The target was the molybdopterin synthase sulfur carrier subunit from Paenibacillus.

Target sequence: MQLRIQLFAGLTEQIGASTIDVSITDRDTELTSAGLMRLLSQKYPQAASLLASSFVAVNQAYADQEQRIHEGDEIAVIPPVSGG

Starting nanobody, numbered sequentially along the chain: QVQLVESGGGSVQAGGSLRLSCAASGSISSIYQMGWFRQAPGKEREGVAALIIDIGYPYYANSVKGRFTVSLDNAKNTVYLQMNSLKPEDTALYYCAAAERSKKRLNWDSGFDYWGQGTQVTVSA

In silico complex, binder last:
């Protein structure tokens, strides 16, 4: 599964990009918003603290922790602050 | 502090449209996000739509996506909610809300600091 993720504010600085592509091995386990955020925190430990305070929007819809994520979804990870 | 004043509520028939307005005043430079919540009688308050002010990024509840549009008029410090294809289940008291910068956000409604008094939307069959 290939995901494209939009990043904002401090996440772009900490991760070094405004858009990242993440490849996830297709398995029996379904990916949720919570699962994605755990994977991102592991991949980008420098941003783990800010990621922990961020939320996910899927196709411009607010995603709770149980929201399923599928290939082709527009994914945005939005931190709680926009400039500071 | 920040004051929020909603307007534009009313009664319409199913399939109709309404546009809600929320004018913000006061210390608005600290506002990170503005949005709309609603509460039907006997139900918990739920998020409807929100806008990240600095970047103009909107996001919606799944139940309204494709029918509702949130937008901002920076010159008037006013956020709008355009509600199209209204259904009876959209009947609720609609609140404008604003959020200042926050260290942690666990879910949609936990980060909003300022609330308006609400405007009633009634959609009849």
């Amino acid at each position: 599964m290939q995901l494209r993720i939009q990043l904002f504010a401090g996440l772009t600085e900490q991760i070094g990009a405004s858009t990242i592509d993440v490849s996830i091995t297709d398995r029996d386990t379904e990916l949720t918003s919570a699962g994605l955020m755990r994977l991102l925190s592991q991949k980008y430990p420098q941003a783990a603290s800010l990621l922990a305070s961020s939320f996910v929007a899927v196709n411009q819809a607010y995603a709770d922790q149980e929201q399923r994520i599928h290939e082709g979804d527009e994914i945005a990870v939005i931190p709680p602050v926009s400039g500071g | 502090q920040v004051q929020l004043v909603e307007s534009g509520g009313g009664s319409v028939q199913a399939g109709g449209s309404l546009r809600l307005s929320c004018a913000a005043s006061g210390s608005i430079s600290s506002i990170y996000q503005m949005g709309w919540f609603r509460q039907a009688p006997g139900k918990e308050r739920e998020g409807v739509a929100a806008l990240i002010i600095d970047i103009g990024y909107p996001y919606y509840a799944n139940s309204v996506k494709g029918r509702f549009t949130v937008s901002l008029d920076n010159a008037k410090n006013t956020v709008y909610l355009q509600m199209n294809s209204l259904k009876p289940e959209d009947t609720a008291l609609y609140y404008c809300a604003a959020a200042e910068r926050s260290k942690k956000r666990l879910n949609w409604d936990s980060g909003f600091d300022y609330w308006g008094q609400g405007t009633q939307v009634t959609v009849s069959a």

All structures and binding effects described here came from computation rather than experiment.

The first design made the replacement L106P in the binder's CDR3. The starting nanobody could not be placed reliably on the target, so Leu106 had no assignable partners. The change was predicted to boost binding greatly, and this design became the baseline. Pro106 lay against target Phe55, Ile78, Pro79 and Pro80, suggesting that its compact ring suited this nonpolar patch and perhaps stiffened the loop.

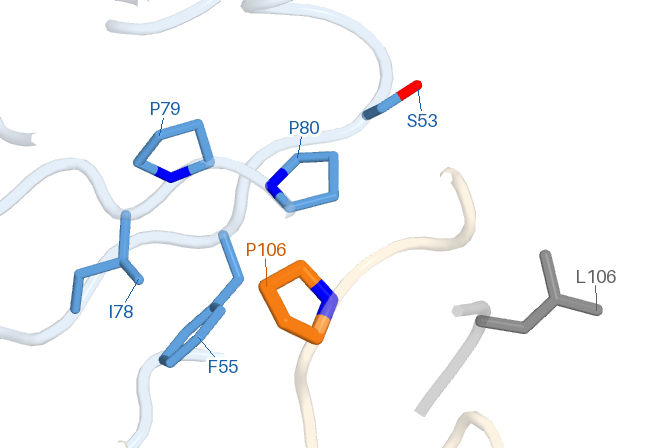
L106P near target Phe55, Ile78, Pro79 and Pro80, with the old binder laid onto the new pose (old side chain gray, new orange, target residues blue). Throughout, dashed lines are the polar contacts of just the one model drawn; the text counts only contacts that most of the models share.

K103S shortened a CDR3 lysine that grazed target Ser53, Pro80 and Ser82. A large boost in binding was predicted, and the replacement was kept. Ser103 only brushed target Ser53 and Pro80, so no new contact explained the gain.

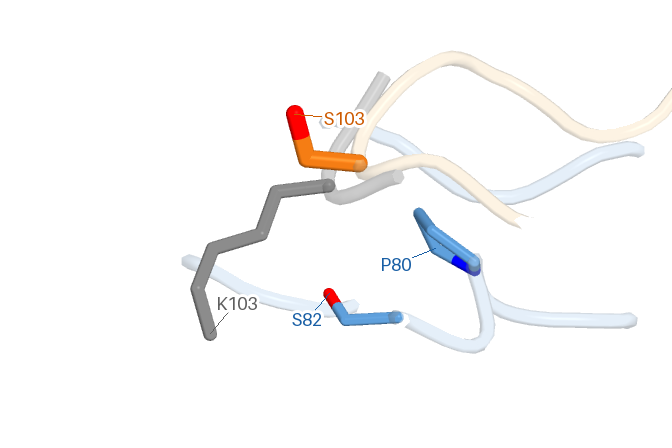
K103S beside target Pro80 and Ser82.

In CDR2, D54A removed a carboxylate from a residue in faint contact with target Val81. It was predicted to diminish binding sharply and was dropped. Ala54 had no stable partner, while binder Ile55 lost its packing on target Ile78, and binder Arg105 on target Ser53 and Ser54. The harm may therefore have been indirect.

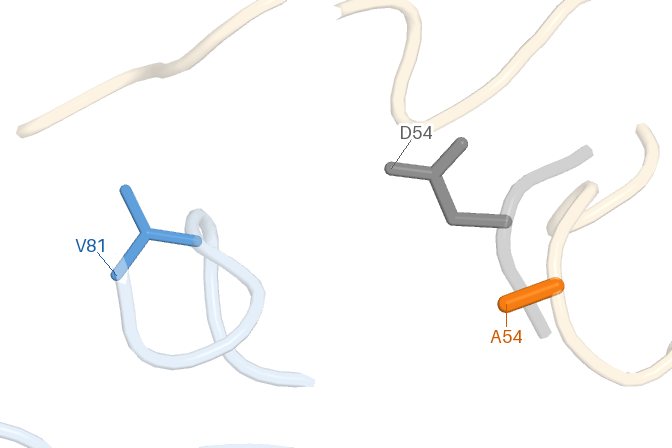
D54A beside target Val81.

S102D put a charge on a CDR3 position that skimmed target Pro80 and Val81. Predicted binding was greatly diminished, and serine stayed. Asp102 just reached target Ser82, and packing was lost elsewhere, including that of binder Ile52 on target Phe55. A carboxylate may have been poorly accommodated beside this uncharged stretch.

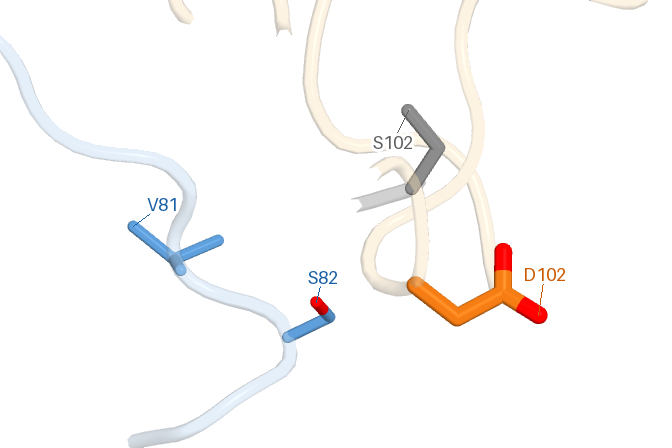
S102D near target Val81 and Ser82.

P58N replaced a CDR2 proline that lightly touched target Gln60. The design was predicted to diminish binding and was set aside. The Asn58 backbone hydrogen-bonded to that glutamine, but CDR3 lost contacts with target Phe55, Tyr62 and Ile78. Proline's constraint on the backbone may have been worth more than the added bond.

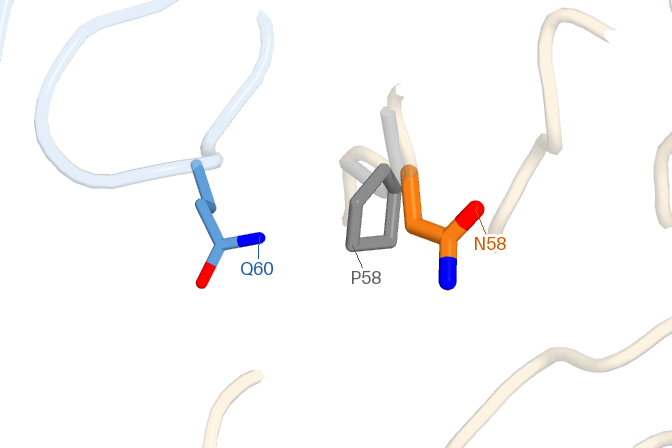
P58N beside target Gln60.

Y59L/N107P altered two binder loops: Tyr59 in CDR2 had rested on target Phe55 and Tyr62, and Asn107 in CDR3 on Phe55. Together they were predicted to diminish binding markedly, so the baseline stood. Leu59 retained only target Phe55, Pro107 had no lasting contact, and hydrogen bonds to the target backbone at Ala52 and Tyr62 disappeared. This design alone could not apportion the blame.

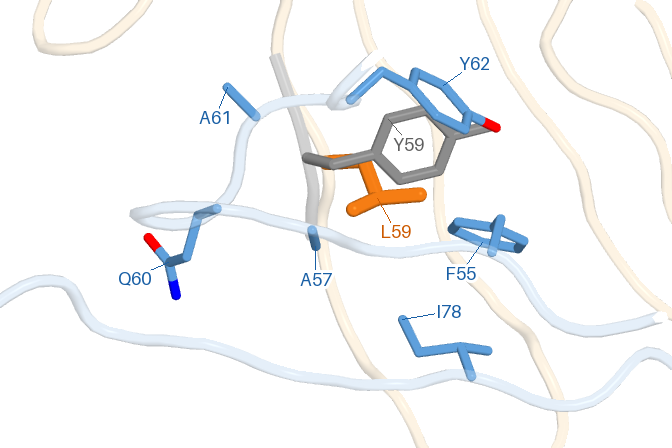
Y59L in the paired design, near target Phe55, Ala61 and Tyr62.

Y59L was then made alone, replacing the same tyrosine against target Phe55 and Tyr62. It was predicted to boost binding and entered the baseline. Leu59 nestled against target Phe55, Ala61 and Tyr62. Although some contacts were lost elsewhere, binder Tyr32 gained packing on target Phe55 and Pro80, and binder Gln33 a hydrogen bond to target Tyr62. The smaller side chain probably let CDR1 settle closer, and the comparison implicated N107P in the preceding loss.

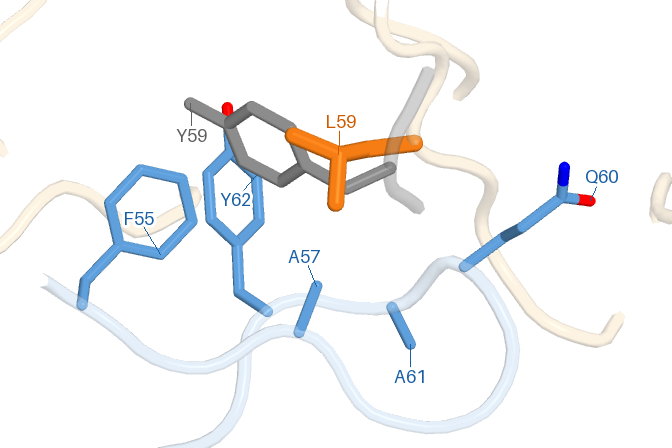
Y59L alone, near target Phe55, Ala61 and Tyr62.

R105E reversed the charge of a CDR3 arginine lying against target Gln65. Predicted binding was essentially unchanged, and arginine was retained. Glu105 merely grazed target Phe55 and Gln65, suggesting that neither the positive charge nor the packing was essential.

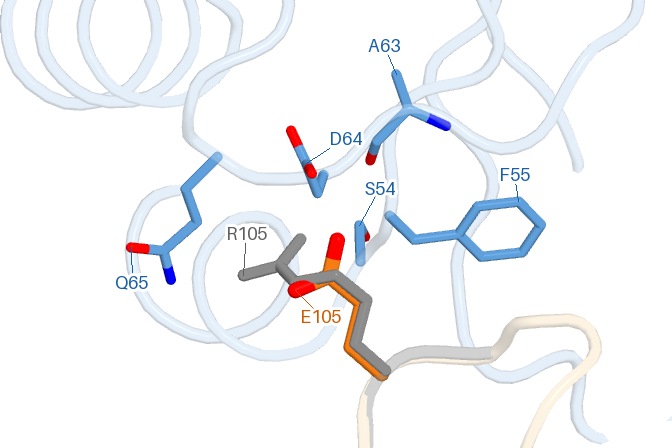
R105E near target Phe55, Asp64 and Gln65.

Y32V removed a CDR1 tyrosine that pressed on target Phe55 and Pro80 and hydrogen-bonded to the backbone of Pro79. The replacement was predicted to diminish binding severely and was discarded. Val32 met target Val81 instead, and binder Pro106 left target Tyr62, although binder Tyr57 gained a hydrogen bond to target Glu74. Valine presumably lacked both the reach and the hydroxyl that this site favored.

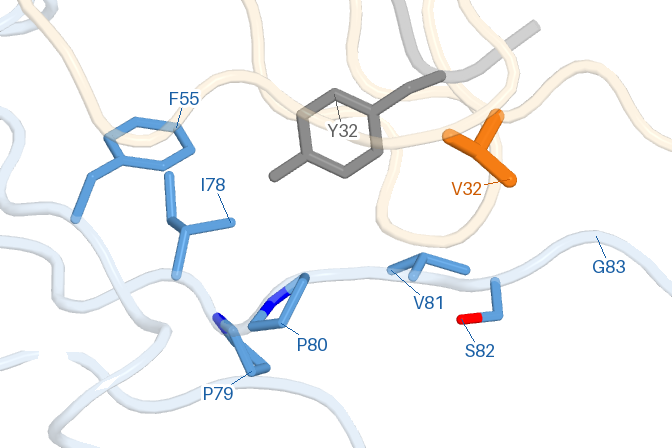
Y32V near target Phe55, Pro79, Pro80 and Val81.

D54A returned on the baseline containing Leu59, where binder Asp54 had no consistent target partner. This time binding was predicted to stay about level, and aspartate remained. Ala54 leaned on target Val81, a nonpolar contact that may have offset any cost. The effect of this replacement appeared to depend on the surrounding interface.

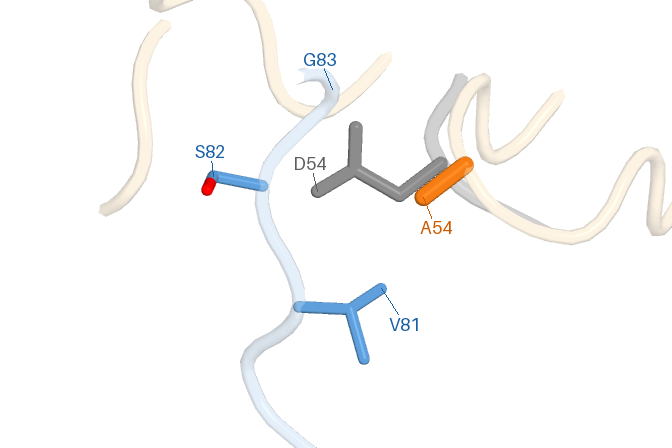
D54A near target Val81, Ser82 and Gly83.

P58T revisited the binder proline that brushed target Gln60. The prediction was diminished binding, so proline stayed. Thr58 hydrogen-bonded to the glutamine through both backbone and side chain. As with asparagine, extra polar bonding seemed a poor trade for proline's fixed geometry.

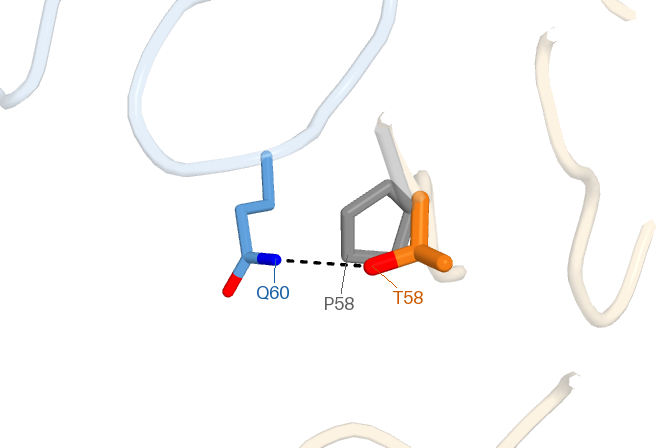
P58T beside target Gln60.

S102D/N107P changed two CDR3 residues: Ser102, now without a regular partner, and Asn107, which skimmed target Tyr62. The pair was predicted to diminish binding greatly and was not kept. Neither new residue held a target contact, and binder Pro106 lost its packing on target Tyr62. A distorted loop was plausible, but either replacement could have caused it.

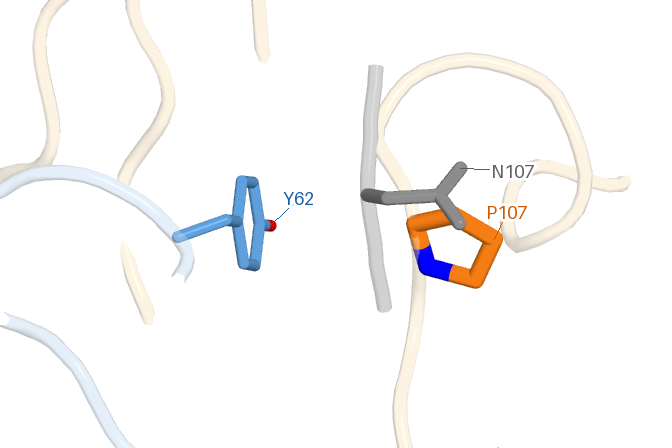
N107P in the paired design, beside target Tyr62.

Y32V/S102D replaced that same unengaged serine along with the binder tyrosine contacting target Phe55, Pro79 and Pro80. Predicted binding diminished steeply, leaving the baseline in place. Neither Val32 nor Asp102 engaged the target steadily. Each had been damaging alone, though on different baselines, so both may have contributed.

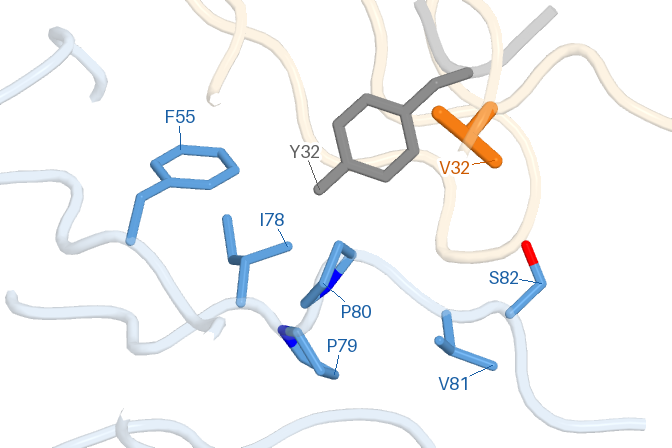
Y32V, made with S102D, near target Phe55, Pro79 and Pro80.

I52F enlarged a CDR2 side chain seated on target Phe55. It was predicted to diminish binding and was rejected. Phe52 lay on target Ile78 instead, while binder Gln33 gained packing on target Tyr62. The rigid ring probably fitted less well beside target Phe55 than the branched isoleucine, although both were hydrophobic.

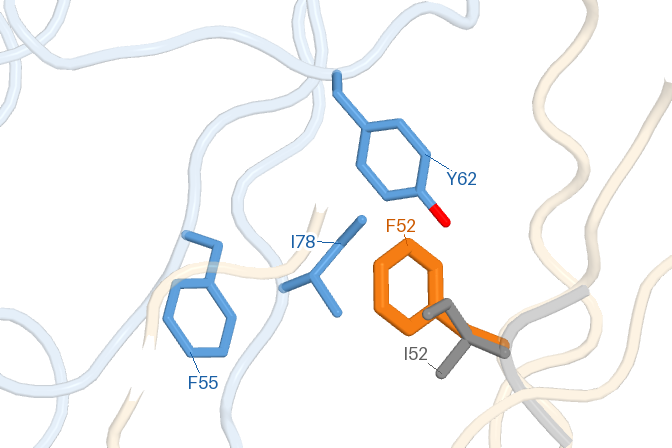
I52F near target Phe55, Tyr62 and Ile78.

In Y32V/R105E, the binder gave up the tyrosine contacting target Phe55, Pro79 and Pro80 and the arginine against target Gln65. Strongly diminished binding was predicted, and neither replacement was adopted. The binder shifted, with Val32 on target Val81 and Ser82 and Glu105 grazing target Tyr62. Binder Ser102 gained hydrogen bonds to target Val81, but binder Pro106 left target Phe55. The single replacements pointed to Y32V as the main cause.

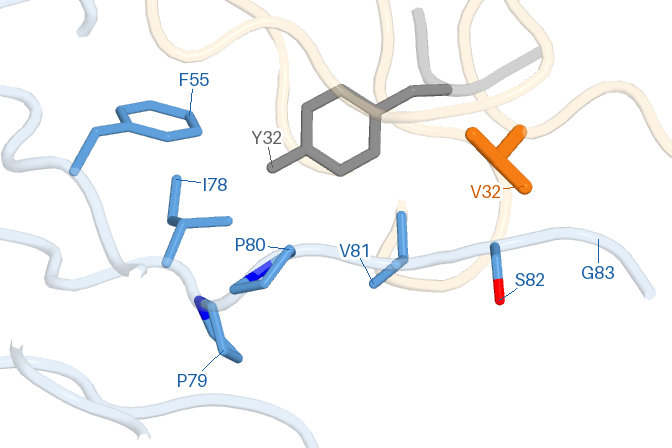
Y32V, made with R105E, near target Phe55, Val81 and Ser82.

I55L exchanged a CDR2 isoleucine, resting on target Phe8 and Ile78, for its isomer. No appreciable change in binding was predicted, and isoleucine stayed. Leu55 kept target Phe8 and traded Ile78 for Val81, apparently an even exchange of nonpolar contacts.

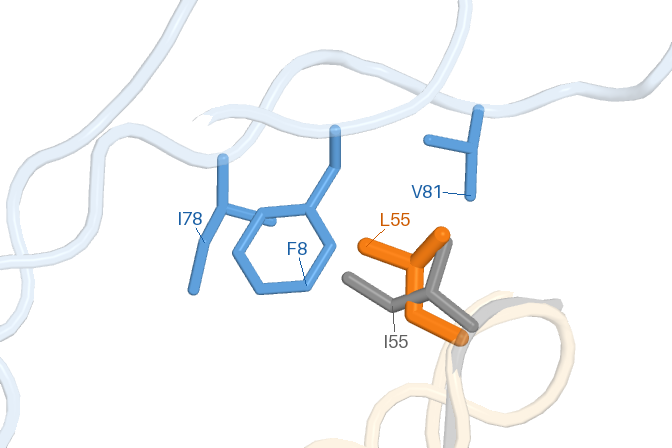
I55L near target Phe8, Ile78 and Val81.

R101L/F112W altered two CDR3 residues in marginal contact, Arg101 with target Val81 and Phe112 with target Tyr62. The design was predicted to boost binding and became the baseline. Leu101 settled on target Pro80, whereas Trp112 still only brushed target Tyr62. Nonpolar packing against the proline ring offered a plausible reason, but neither replacement was tested alone.

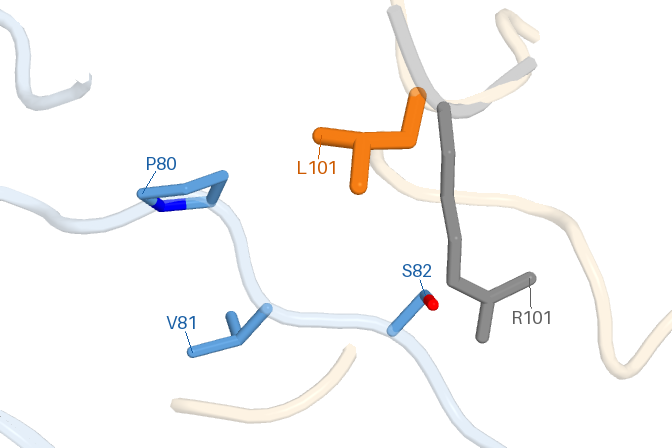
R101L near target Pro80, Val81 and Ser82.

L101I moved the branch point of the binder side chain lying on target Pro80. Predicted binding held about steady, so leucine remained. Ile101 sat against target Ser82 instead, suggesting that this particular contact with the proline was dispensable.

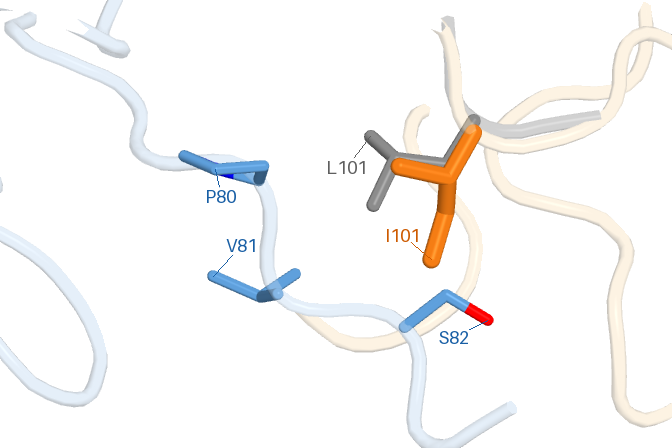
L101I near target Pro80, Val81 and Ser82.

The best design overall carried Y59L/R101L/K103S/L106P/F112W. It had a confidently modelled interface, and its replacements together were predicted to boost binding greatly over the start.

Final sequence: QVQLVESGGGSVQAGGSLRLSCAASGSISSIYQMGWFRQAPGKEREGVAALIIDIGYPLYANSVKGRFTVSLDNAKNTVYLQMNSLKPEDTALYYCAAAELSSKRPNWDSGWDYWGQGTQVTVSA

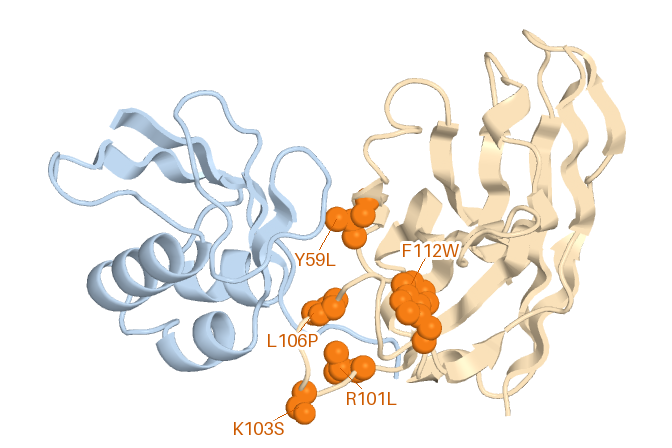
The final complex, with the target pale blue, the binder pale orange and side chains that differ from the start as orange spheres.

The predictions favored a binder that covered the nonpolar surface of target Phe55, Tyr62, Ile78 and Pro80 with closely fitting side chains. The best-supported binder residues were Pro106, a compact ring that ended up on target Phe55 and Tyr62; Tyr32, which combined aromatic packing with a hydrogen bond to the backbone of target Pro79; and the aliphatic Ile52 and Leu59, each preferred to the aromatic alternative tried. Binder Tyr57, spanning target Phe8, Ala57, Gln60, Ala76 and Ile78, and binder Gln33 and Trp108, both on target Tyr62, also formed the interface but were never varied.

Around this core, the predictions favored proline at binder position 58 and serine at 103, with Leu101 and Trp112 supported only as a pair. Positions 55 and 101 accepted leucine or isoleucine, and position 105 either charge. They argued against valine at 32, aspartate at 102 and proline at 107, and for caution in removing Asp54. New hydrogen bonds did not improve predicted binding when they came at the expense of binder Pro58 or Tyr32.